Q: The target is a periplasmic solute binding protein from Candidatus Scatomorpha merdipullorum: MLVCVGGHSEAWLDTVLDGQDRDINKIVMLDCVNALEEEHKEGMQISRRHEHEHKGEQGHHHEEFDEHVWCSPINADRICREICLKLTELDPDGADYYLQNYRDYSAKLMELNSDFEDAVKNGKRNTLVFADRFPVRYFVEEYGLDYYAAFPGCADDVEPSAKTVAFLIDMVRENDLPAVLHIEFSNEKMADIICEETGCEKLLFHSCHNVTKQELDEGVSYLELMRQNVLTVKEALS

The starting minibinder is: GRDEDMKLLRLLSKEAKKQAKKRGEEDIVSLFPIVLVVPDDDGRLNFYAVADDEEEARRYVEAIGLFFPPFVRDPDN

This is the structural model for those sequences.
């Protein structure tokens, strides 16, 4: 059995599996949830070259799915449930172990979800500005947040344009936002410009996609990163 | 069999390394890697994260990912 995210970034996986002379069962995370298409939000800086290179076709436009399904703790729970059920089928002797550990982990995910719901409900604002790539569509959709972002989640070029800078400054001012967000491994150029011009704070929202080898060795987890994100959201919506 | 699964793991790790090099992401570890679930001779399930390094794939499945740490069985269970 194989577990994967799926989508465009993992298209090479199907080529490798088709070369096998046996059937390999997959759990595809995108198939476990209500998948969302990428959204081109107003004011977002989009590279035409990047779009065409990834599609590679002429003809009818295909909407690409956002792959960052884990940014919703509810989606994370659905995926964990499907994995648990499949493990129980593959190893029936472990069924009680898998089911109990799923219930325990699901309780932590539901607590995290409740913390995000409370942070949003108690917020004075309902808008986030990502002065960065935007890989967290499943997060904002889960909690009914409005948003603006500098770049698509898949952007190769994140050099700030004057037009994008002016637009995001206007959104910060119009919404009286106390902060703008950046993601992990950002050069933070867009966020720094907006913070200098508006006086707002610069905060990290970690997409939980990637970590350094050092962070991994130190025991970083999805739950720890998402719990830090609860604190960030409380401040950004304050 | 297990031998075929371990050969597949090596092939997947090689291809994943190529993709990471194309993106300039060689020093970054995914929290959501491809995971291969492989039965041993006793029918116990082993989890292997597909990564740039097979040694890391074996070592980090318990520490990384969203869902696999809860499902790793204690050798005595």

A: All structures and binding effects discussed here are computed predictions, not laboratory measurements.

Q: Is the binder predicted to hold the target more tightly with A63S+F67L?

A: No, predicted binding is essentially unchanged, so the start remains the working design. Binder position 63 grazes target L216 either way. In a binder loop, F67 rests against target M29, I79, C80 and I83, while the smaller leucine only brushes M29 and C80.

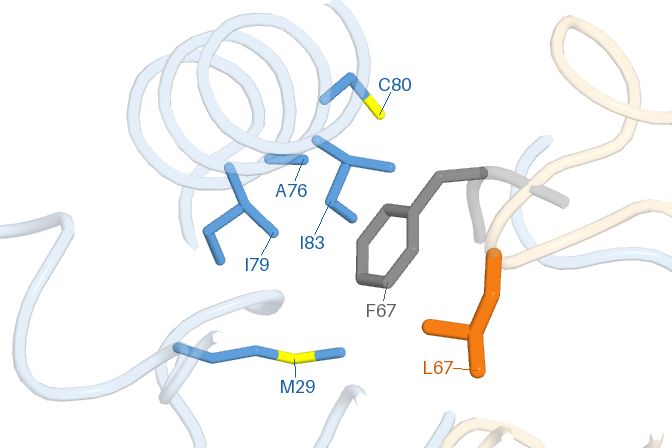
F67L near target M29, C80 and I83, with the old side chain gray, the new one orange and target residues blue. Dashes in these pictures mark polar contacts in a single prediction; the description keeps to bonds found in a majority of the models.

Q: Gain, loss or no change from I64L+F67L?

A: No change is predicted. Binder L64 settles closer against target L216, and this time L67 keeps the phenylalanine's contacts, suggesting that this hydrophobic patch accepts either side chain.

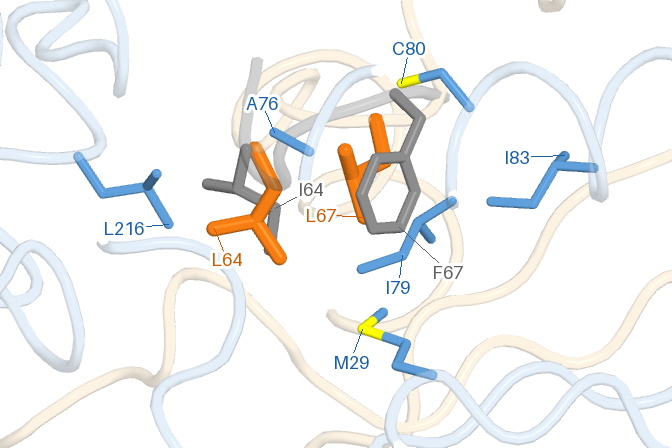
I64L+F67L with target M29, I79, C80, I83 and L216.

Q: Characterise the binding outcome of V61A+L66G.

A: Predicted binding improves, and this candidate becomes the working design. Binder position 61, in the second helix, has no lasting target contact either way. Glycine gives up L66's packing against target A76, Y105 and Y222 and its backbone hydrogen bond to Y105. These losses don't explain the gain; glycine may relax the loop, but neither change is tested alone.

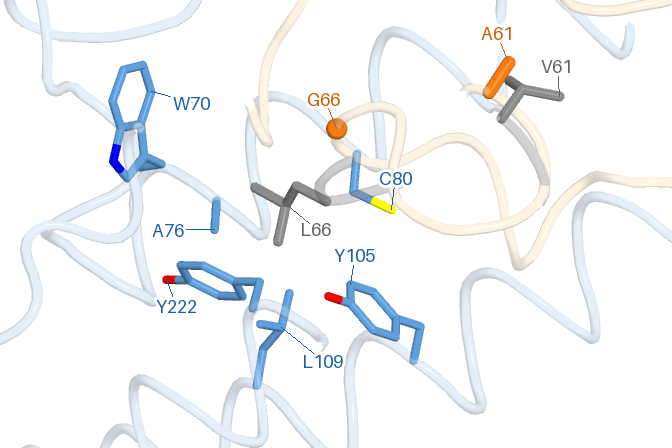
V61A+L66G with target A76, Y105 and Y222.

Q: With E26D+V37A, is binding increased, decreased or unchanged?

A: Unchanged, by prediction. Binder D26 loses a faint contact with target K213. On the binder's first strand, A37 no longer reaches target L87 but keeps the backbone hydrogen bond to M1, which needs no large side chain.

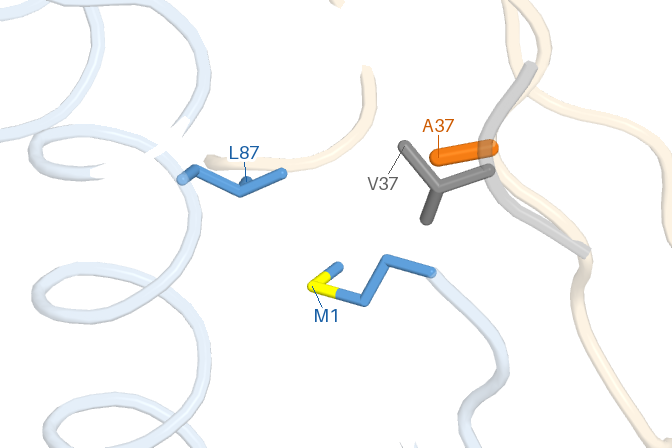
V37A beside target M1 and L87.

Q: Does V29I+L36M weaken the interaction?

A: No, the modelled interaction is essentially unaffected. Binder I29 keeps its backbone bond to target V211 and adds packing there, while binder M36 lies closer against target L2. Binder D27 and D52, however, lose their links to target K213.

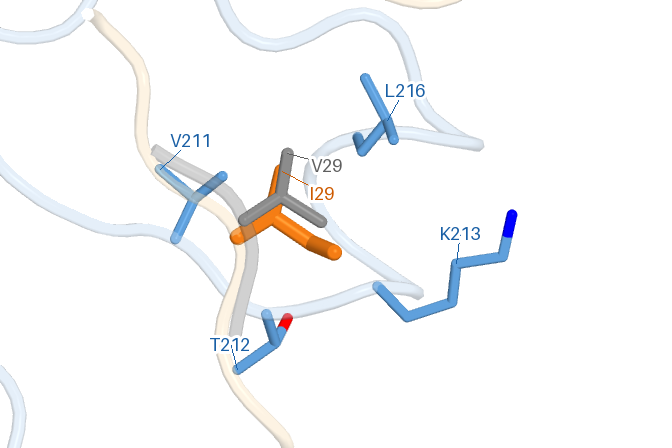
V29I among target V211, K213 and L216.

Q: Tell me plainly whether E15V+V29H helps or harms.

A: Neither, really, in the prediction. On the binder's first helix, V15 touches target V16 as well as W12. Binder H29 preserves valine's backbone bond to target V211 and its packing against K213 and L216, so this position appears tolerant.

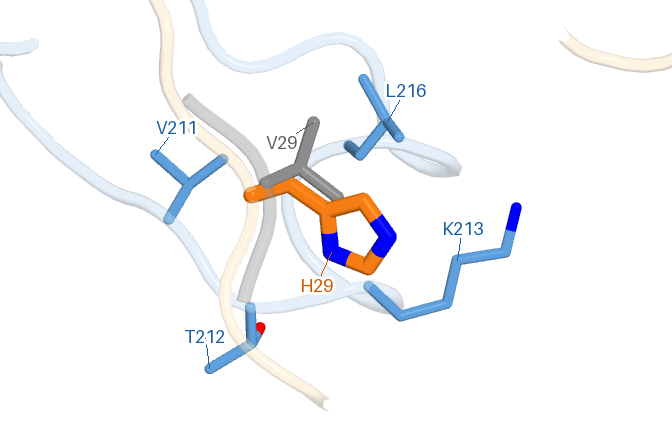
V29H among target V211, K213 and L216.

Q: Does the I28L+F68I candidate bind more tightly than the working design?

A: Yes, it is predicted to, and both changes are carried forward. Binder L28 covers target F185 and N210 as isoleucine did. Binder I68 only skims target V3 and I83, where phenylalanine packed, while its neighbour F67 gains contact with target W70. The loops may fit better overall, though neither change can take sole credit.

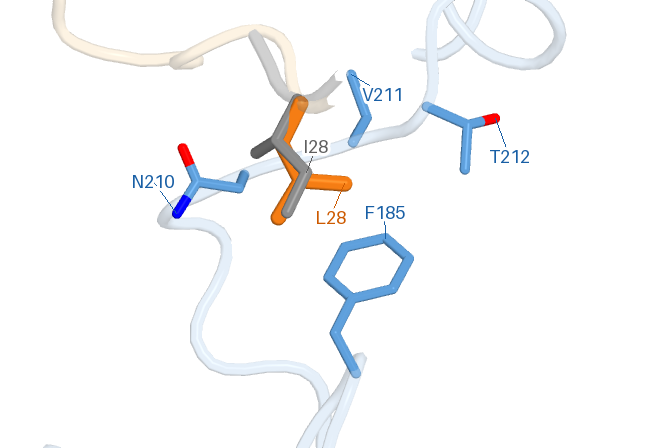
I28L beside target F185 and N210.

Q: Gain, loss or no change from F71V+V72M?

A: A predicted loss. Binder F71 nestles among target C80, I83, C84, L87, Y98 and Y102; valine keeps only the C84 packing, though it adds a backbone bond to target N101. Binder M72 loses the backbone bond to target Y97. An underfilled hydrophobic pocket is a likely cause.

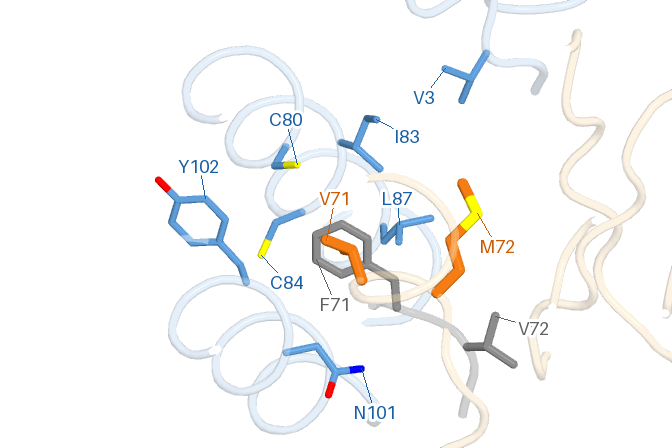
F71V+V72M with target I83, C84, L87 and Y102.

Q: How would you characterise the outcome of L28F+I34T?

A: Computed binding is unchanged. Binder F28 still lies against target F185 and N210. The smaller, more polar T34 retains target L2 and L13 and trades E10 and W12 for C4.

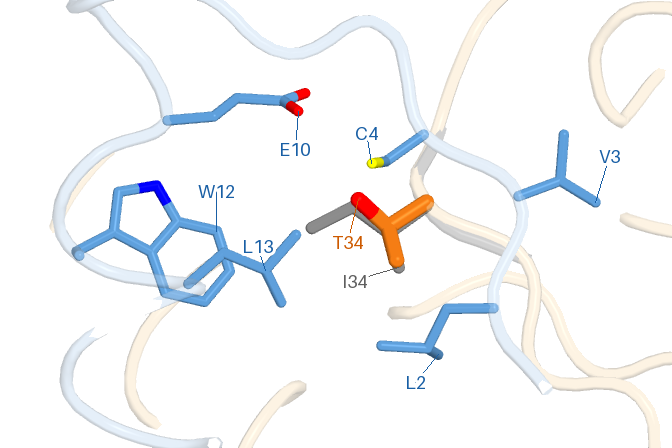
I34T near target L2, C4, E10, W12 and L13.

Q: Classify the effect of F71G+N77S on binding.

A: Decreased, the model predicts. With no side chain, binder G71 vacates the ring's pocket, and S77 loses asparagine's contact with target Y97. This again suggests that position 71 needs bulk.

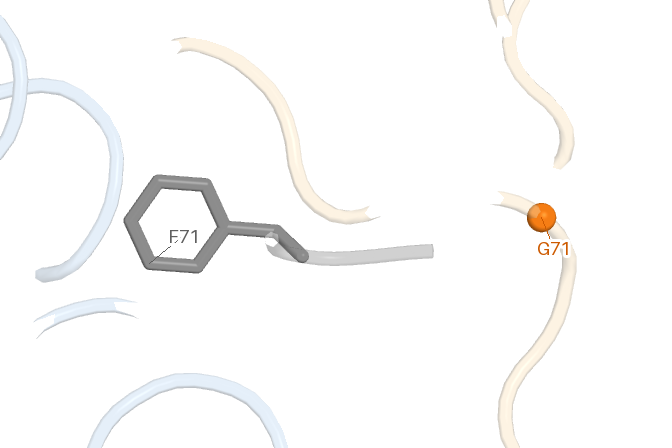
F71G, with the old binder laid onto the new pose.

Q: Does E4A+N77R weaken the interaction?

A: No, it is expected to stay about the same. Binder position 4 bonds to target R22 through its backbone, which alanine can also do, and binder R77 leans on target Y97 as asparagine did.

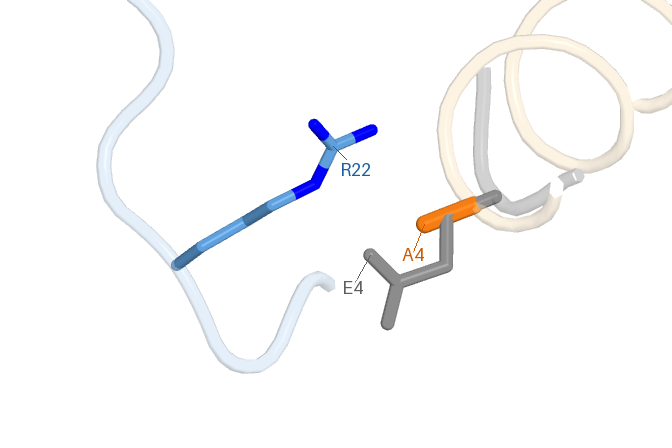
E4A beside target R22.

Q: Plainly, does L31V+I68R help or harm?

A: It harms predicted binding. Binder V31 keeps the backbone bond to target H209 and packs along C208 to V211. Binder R68 loses isoleucine's light touch on target V3 and I83. A charge probably suits that nonpolar surface poorly, although the valine could contribute.

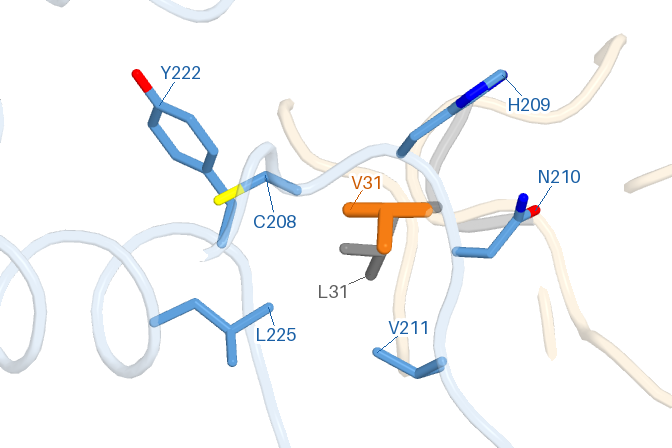
L31V beside target C208, H209, N210 and V211.

Q: Does F32E+F67Y make the binder hold on more tightly?

A: No, predicted binding is far weaker. Binder F32 sits against target M29, W70, C208 and Y222, whereas glutamate retains only W70. Binder Y67 stays in its patch but brings a hydroxyl to it. Burying charged or polar groups costs them their water partners, which may explain the large drop.

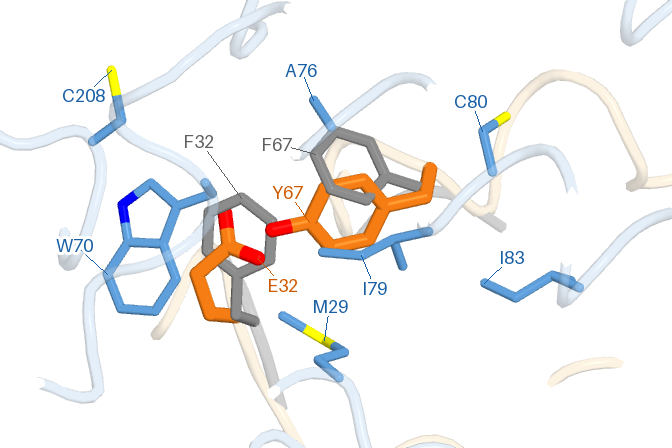
F32E+F67Y with target M29, W70, I79, C80 and C208.

Q: Gain, loss or no change from L11W+P70E?

A: A loss, as modelled. Binder W11 still meets target V16, and E70 keeps proline's backbone bond to target N101 and packing against Y105. The contacts don't account for the result; losing proline's rigidity is one possibility.

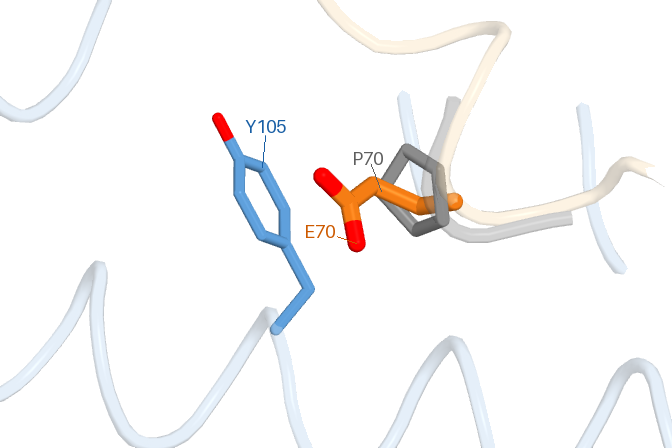
P70E beside target Y105.

Q: Characterise the outcome of L45E+R73H.

A: Predicted binding is impaired. L45, on the binder's second strand, lies against target L87, L90 and D91, but glutamate contacts only the acidic D91. Binder H73 also loses arginine's salt bridge to that aspartate. Both hydrophobic cover and charge pairing seem to suffer.

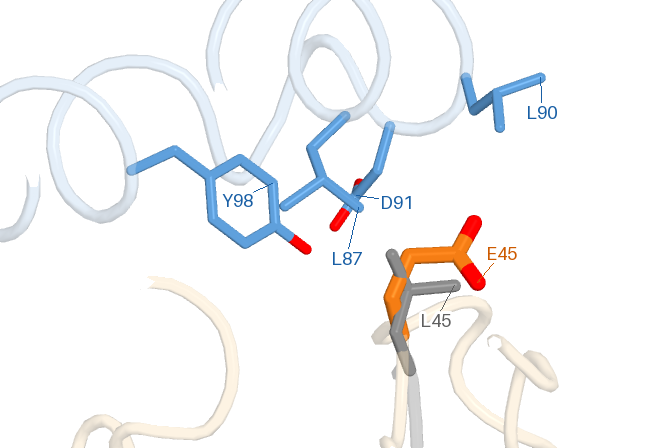
L45E near target L87, L90 and D91.

Q: Is binding increased, decreased or unchanged with I34E+R73S?

A: Decreased, in the prediction. Binder E34 loses packing against target L2 and L13 and puts a negative charge near target E10. Binder S73 gives up the salt bridge to target D91. Either change could be responsible.

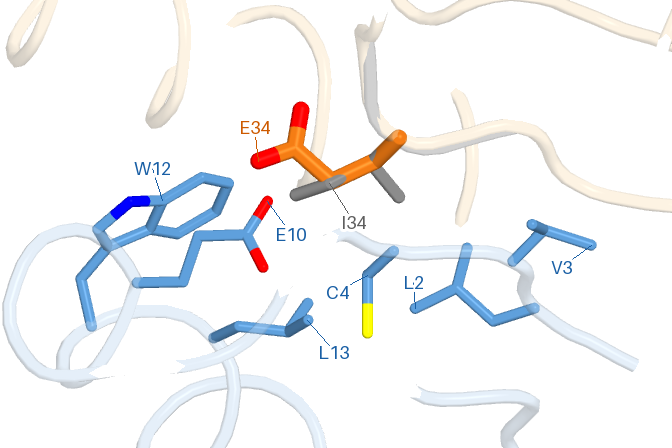
I34E near target L2, E10, W12 and L13.

Q: Does G1N+F32M weaken the interaction?

A: No, the computed interaction is essentially unaffected. Binder position 1 hardly reaches target R22 either way. Binder M32 loses target M29 and C208 but keeps W70 and Y222, suggesting that a flexible nonpolar chain can stand in for the ring.

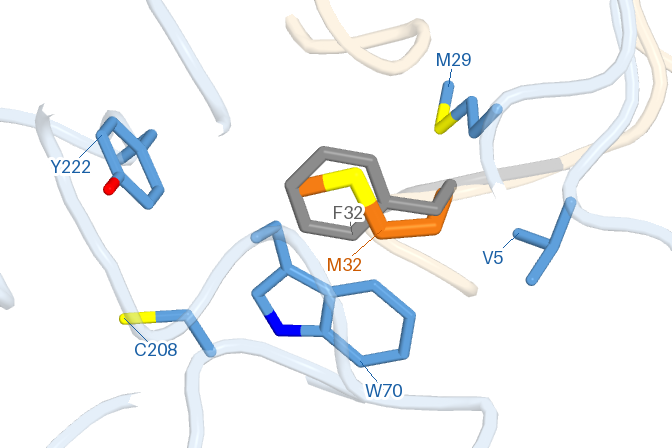
F32M with target M29, W70, C208 and Y222.

Q: Which design comes out best overall?

A: The working design carrying V61A+L66G and I28L+F68I, predicted to bind far better than the start and with a confidently modelled interface: GRDEDMKLLRLLSKEAKKQAKKRGEEDLVSLFPIVLVVPDDDGRLNFYAVADDEEEARRYAEAIGGFIPPFVRDPDN

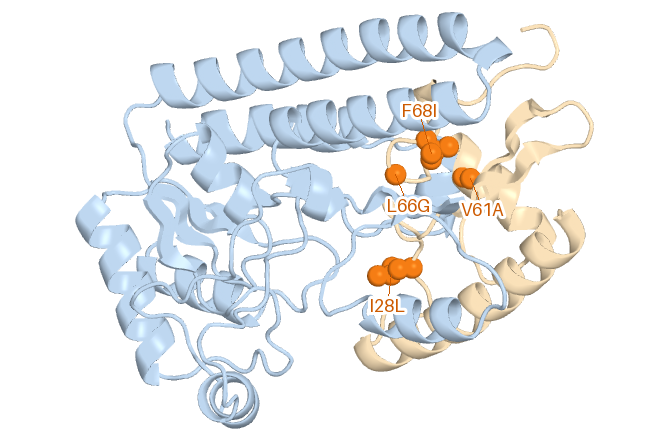
The final complex, with the target pale blue, the binder pale orange and the side chains that differ from the start as orange spheres.

Q: What does this target want from a binder?

A: The predictions favor a broad hydrophobic interface, aligned by backbone hydrogen bonds from binder positions 29, 31, 35 and 37 to target V211, H209, V3 and M1. The binder's first helix covers target W12 and V16.

On the binder, they favor a large ring at 71, phenylalanine or methionine at 32, phenylalanine or leucine at 67, leucine at 45, and arginine at 73 facing target D91. A61 with G66, and L28 with I68, are favored as pairs, while position 29 accepts valine, isoleucine or histidine.

They disfavor candidates that shrink 71, replace R73, or put a charge at 32, 34, 45, 68 or 70. Tyrosine at 67 and tryptophan at 11 are also suspect. Because every candidate pairs two changes, each single-position preference remains an inference.